Redesigning a minibinder against a Sphingobacterium monooxygenase

The target is an antibiotic biosynthesis monooxygenase from Sphingobacterium, or possibly one domain of it.

Target sequence: MVLEVVKLTVKEGQQENFERDYKIAAQYISASKGYIRHSIHKSLEKSNEYIQFVEWENLEDHTVTFFESELFQEWAKLLHHYYDPMPTVEHYDTANILG

The site lies mainly on helices spanning target L59 to H80, with a neighbouring loop (target M86 to V89) and a strand (target H91). The binder is 94 residues long.

Starting binder sequence: MSFVEKIIEALKKLGKDYPDAFKLAIDIVKKVPPEELEEPESEEELKEVARRIRKAGRKEYGLLSPKFSKFNYAMVELVEYLKEELRERLKAKQ

All structures and outcomes here are model predictions, and none is an experimental measurement. Each candidate is compared with its parent, the best design so far, and its changes carry forward only if it improves on that parent. Residues belong to the binder unless marked as the target's.

What happens when the starting design takes R54Y, L63K, K70E and N72Q?

Result: The changes are predicted to be harmless but bring no clear gain, so the parent stays. In helix 3, Y54 keeps arginine's hydrogen bond to the target F67 backbone but loses the one to target Q73. Loop residue K63 gains a salt bridge with target E60. In helix 4, Q72 reaches target F72 as well as F67, while position 70 makes no lasting contact.

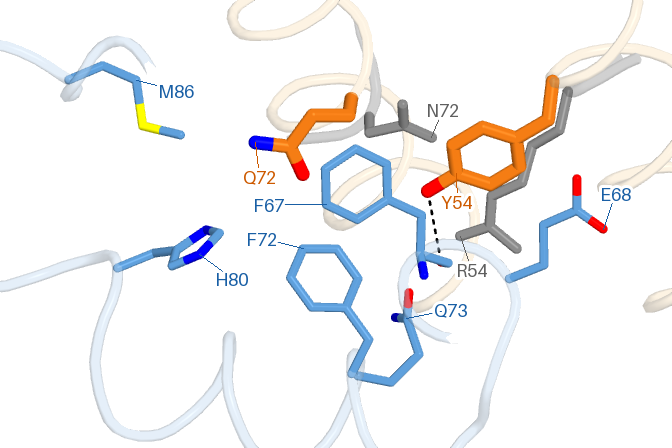
R54Y and N72Q near target F67, E68, F72 and Q73, with old side chains gray, new ones orange and target residues blue. These views use one predicted model apiece and draw its polar contacts as dashes; the description keeps to bonds found in a majority of the models.

How does a candidate with R54V and R58M fare?

Result: It is far less likely to bind, by the model. The parent's R54 hydrogen-bonds to target F67 and Q73, while R58 rests on target V64 and pairs with target E68. The candidate cannot be placed reliably, so its contacts are unknown.

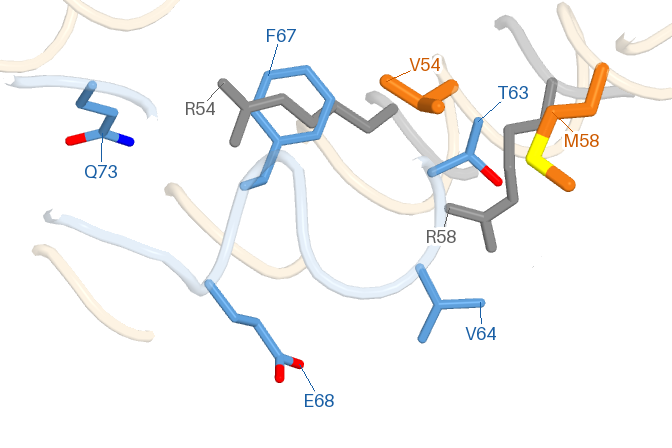
R54V and R58M near target V64, F67, E68 and Q73.

What do K47F and R54M do in helix 3?

Result: The pair is predicted to be harmful. F47 lies against target E70 and Q73, where lysine only grazed the glutamate. M54 still touches target E68 but cannot supply arginine's hydrogen bonds, and E80 lets go of target Q73 and K77.

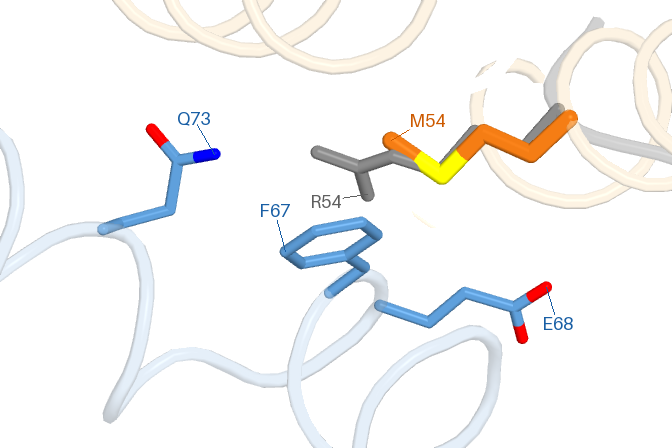
R54M beside target F67, E68 and Q73.

What about R54L with R58G?

Result: By the model, binding is far less likely. No dependable complex emerges, though neither new residue could reproduce arginine's charge or side-chain hydrogen bonds.

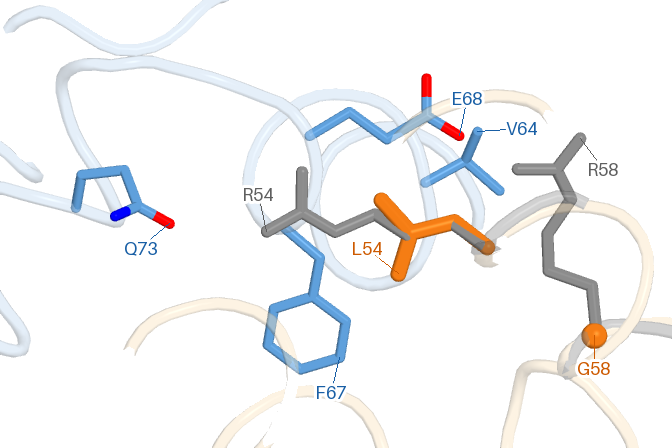
R54L and R58G laid onto the parent's pose, near target V64, F67, E68 and Q73.

What follows from Y18M in a loop and K83N in helix 4?

Result: This candidate is less likely to bind, by the model. Position 18 trades a hydrogen bond to the target Y83 backbone for contact with target M86. The salt bridge to target E70 passes from position 83 to K47, and R54 loses its bond to the target F67 backbone.

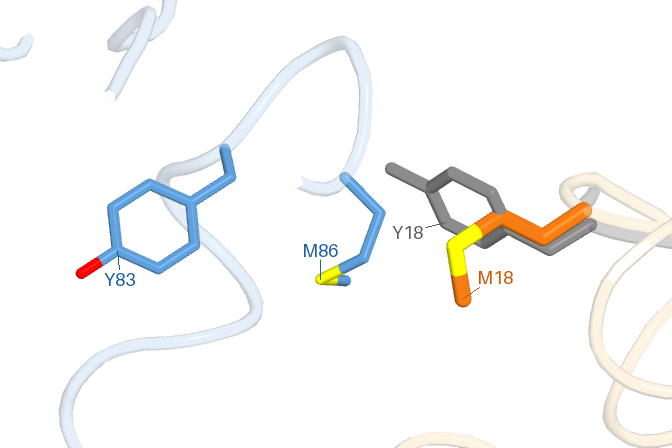
Y18M near target Y83 and M86.

How do N72F and K83H affect the design?

Result: They are predicted to be very harmful. F72 touches target F67 as asparagine did, but H83 gives up the salt bridge with target E70. R54 also loses its backbone bond to target F67, perhaps because the new ring disturbs the local fit.

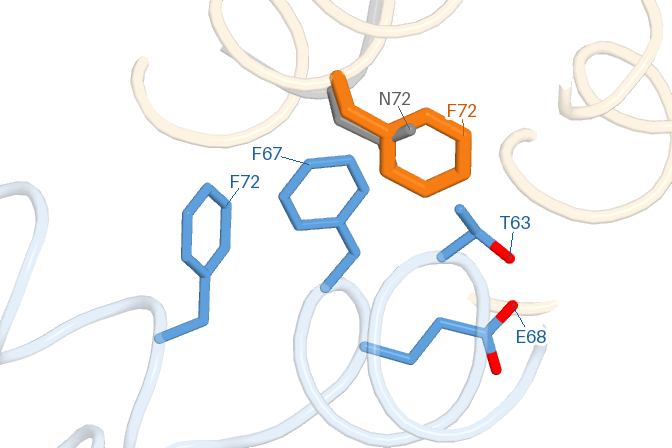
N72F among target T63, F67, E68 and F72.

What is the effect of K59E, L64P, F68Y and E80D?

Result: The set is predicted to be harmful. In helix 4, Y68 adds a hydrogen bond to the target T63 backbone. However, loop residue P64 loses leucine's contact with target H91, and the shorter D80 no longer reaches target K77. Position 59 has no stable target partner.

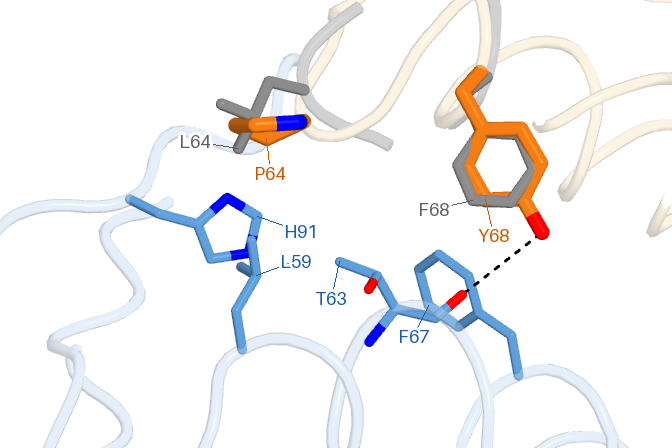
L64P and F68Y near target L59, T63, F67 and H91.

How does the parent respond to V4A, R54I, E60V and L63P?

Result: Binding becomes less likely, by the model. I54 touches target E68 without arginine's hydrogen bonds, P63 keeps target T63 but loses target V64, and E80 stops bonding to target Q73. Positions 4 and 60 stay off the interface.

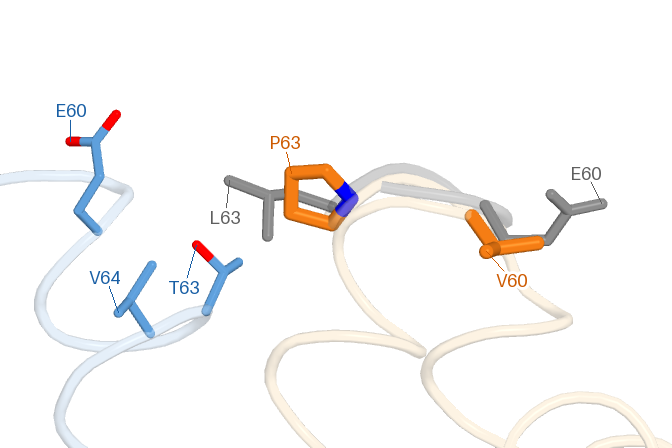
L63P and E60V shown with target E60, T63 and V64.

What happens with R54K and R58H?

Result: These changes are predicted to be harmful. K54 only brushes target F67 and E68, and H58 holds neither target V64 nor E68. Lysine keeps the charge, so arginine's reach and hydrogen-bonding geometry may matter too.

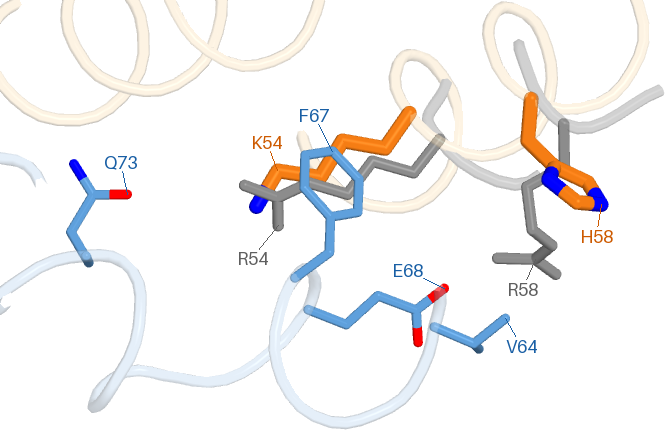
R54K and R58H near target V64, F67, E68 and Q73.

What about K47F, K55R, K59E and S69Q?

Result: This candidate is more likely to bind, by the model, and becomes the parent with all four changes. In helix 4, Q69 hydrogen-bonds to the backbone of target V89, a residue that serine only touched. F47 settles against target E70 and Q73, and R51 gains a salt bridge with target E68, though K83 loses its own with target E70. R55 and E59 make no lasting contact. The new interactions plausibly outweigh the losses, but no single change can take the credit.

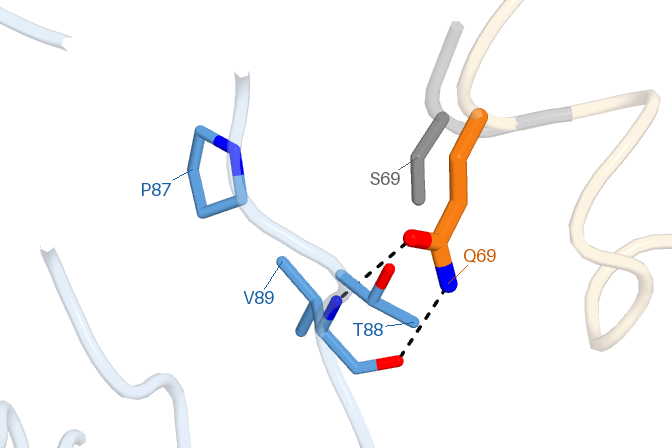
S69Q beside target P87, T88 and V89.

What do N72L and V76H do in helix 4?

Result: They are predicted to be very harmful. L72 stays on target F67, but F68 loses that contact. H76 hydrogen-bonds to target Q73 while giving up valine's packing against target F72. A larger, polar ring may fit this spot poorly.

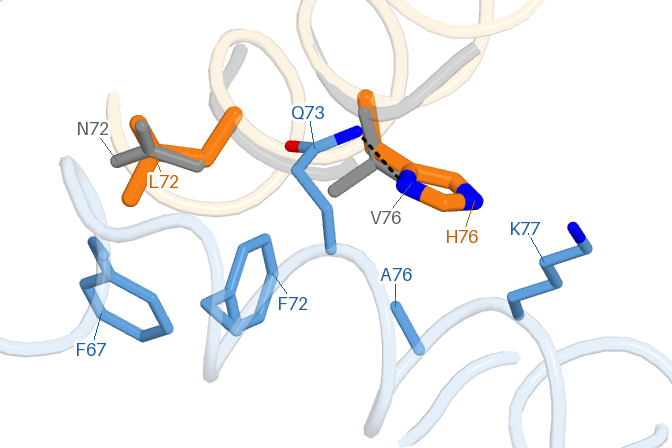
V76H and N72L near target F67, F72, Q73 and A76.

How does a candidate with R58M, F68L, N72I and E80L fare?

Result: By the model, it is far less likely to bind. M58 cannot form the salt bridge with target E68, L68 falls away from target F67, and hydrogen bonds from positions 54 and 80 to target Q73 vanish. Added packing by I72 and L80, and a salt bridge from R55 to target E68, apparently fail to compensate.

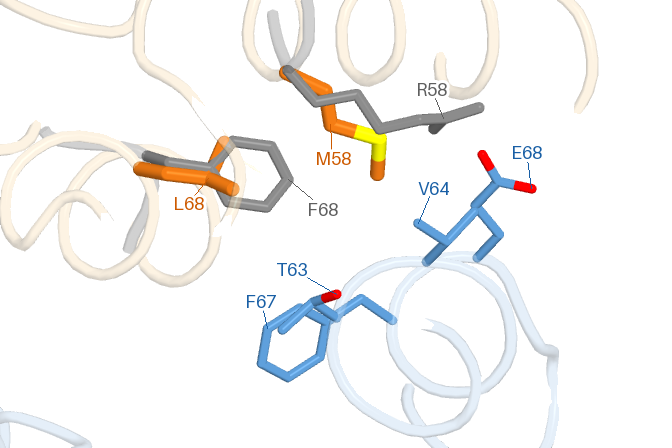
R58M and F68L near target T63, V64, F67 and E68.

What follows from L63Q and V79N?

Result: The pair is predicted to be harmful. Q63 replaces leucine's packing with hydrogen bonds to target E60 and T63. In helix 4, N79 adds a bond to target Q73, which F47 stops touching. Polar groups must shed water to pair up, and these bonds may not repay that cost.

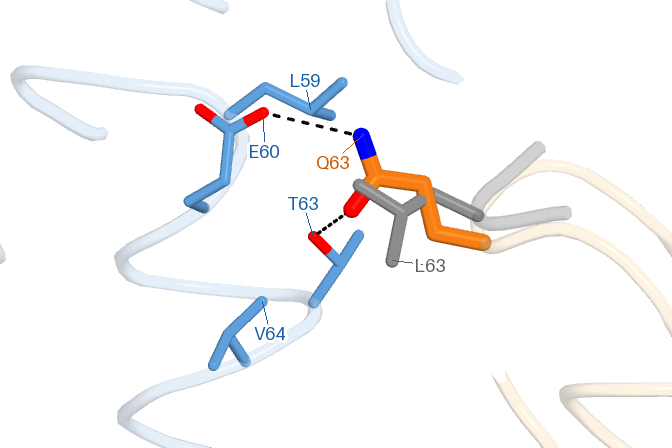
L63Q beside target L59, E60, T63 and V64.

What is the effect of F47K with V76I?

Result: Binding is far less likely, by the model. Back as lysine, position 47 loses target Q73, and R51 leaves target E68, although K83 regains target E70. I76 keeps valine's contacts, so the contacts do not readily explain so large a drop.

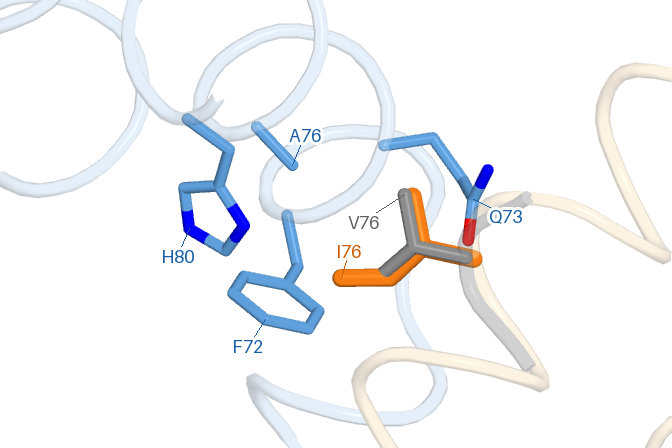
V76I among target F72, Q73, A76 and H80.

How do E43Y, F47N, L63N and L64N affect the design?

Result: Together they are predicted to be harmful. In helix 3, Y43 removes a negative charge near target E70. The asparagines at 47, 63 and 64 hydrogen-bond to target E70, T63 and H91 respectively, but much nonpolar packing disappears, including that on target L59. R51 also loses target E68.

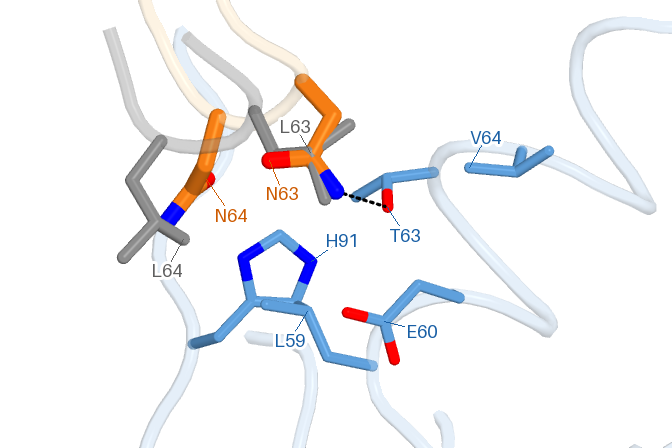
L63N and L64N near target L59, E60, T63 and H91.

What happens with F47H, F68W, V79M and E80Q?

Result: The candidate is less likely to bind, by the model. W68 bonds to the target T63 backbone and H47 to target E70. Yet positions 47, 79 and 80 all loosen or lose their hold on target Q73, and R51 parts from target E68, which may outweigh those gains.

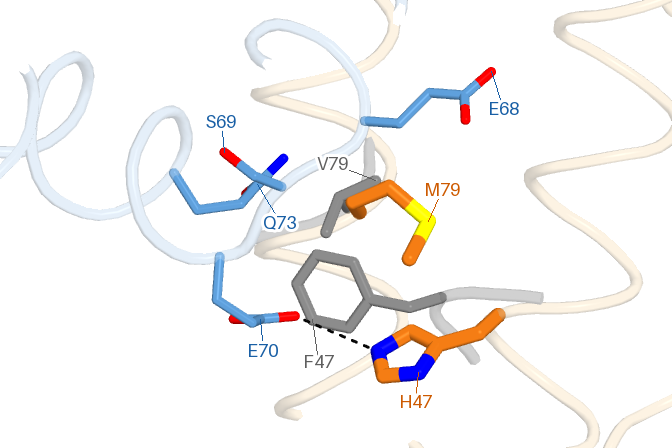
F47H and V79M near target E68, E70 and Q73.

What about F47M with R54I?

Result: This combination is predicted to be very harmful. M47 keeps phenylalanine's partners, whereas I54 loses arginine's hydrogen bonds and only skims target F67 and E68. That points toward position 54, though the candidate does not isolate it.

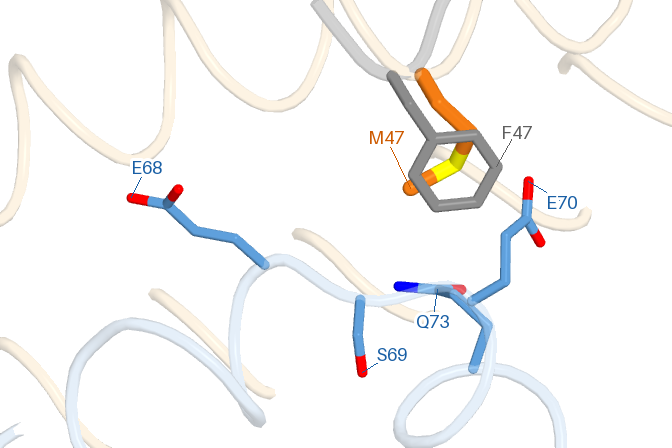
F47M beside target E68, S69, E70 and Q73.

How does the parent respond to F68Y and E77D?

Result: The changes are predicted to be helpful, and both are kept. Y68 stays against target F67, adds packing on target T63 and hydrogen-bonds to that residue's backbone. Position 77 has no stable target contact before or after, so tyrosine is the likelier contributor. The gain comes despite R51 losing its salt bridge with target E68.

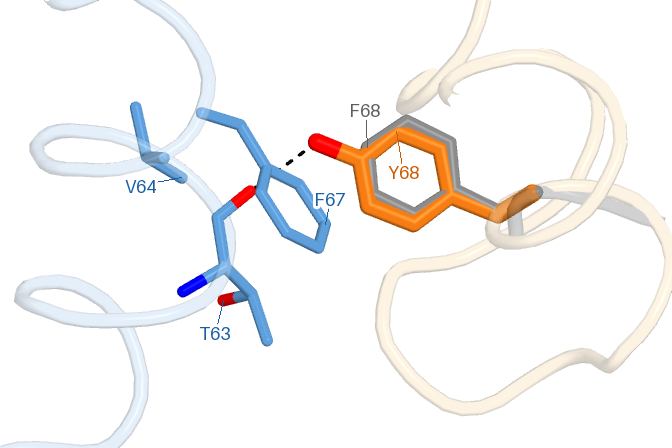
F68Y beside target T63, V64 and F67.

This last candidate is the best overall, carrying K47F, K55R, K59E, F68Y, S69Q and E77D. By the model, it is far more likely to bind than the starting design, and its interface is predicted with confidence.

Final binder sequence: MSFVEKIIEALKKLGKDYPDAFKLAIDIVKKVPPEELEEPESEEELFEVARRIRRAGREEYGLLSPKYQKFNYAMVDLVEYLKEELRERLKAKQ

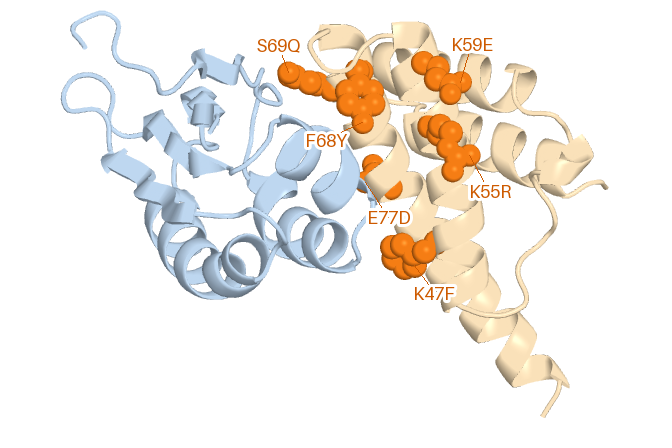
The final complex, with the target pale blue, the binder pale orange and side chains that differ from the start as orange spheres.

The predictions favor a binder that holds this site with helix 3, helix 4 and the loop between them. Every candidate combines changes, so preferences at single positions are inferences. In helix 3, they favor phenylalanine at 47 against target E70 and Q73, and arginines at 51, 54 and 58 around the acidic target E68. Position 54 seems to need a long hydrogen-bond donor that reaches the target F67 backbone, a role tyrosine can also fill. In the loop, leucines at 63 and 64 suit target L59, T63, V64 and H91, though lysine at 63 is tolerated in one combination.

In helix 4, the predictions favor Y68 and Q69, which pair packing with hydrogen bonds to the target backbone, and retain Y73 against target H80 and M86. They also favor an amide at 72, compact valines at 76 and 79, and glutamate at 80 facing target Q73. They count against aliphatic residues at 54, replacing the arginine at 58, bulky nonpolar residues at 72, larger side chains at 76, proline in the contact loop, and trading nonpolar packing for extra hydrogen bonds.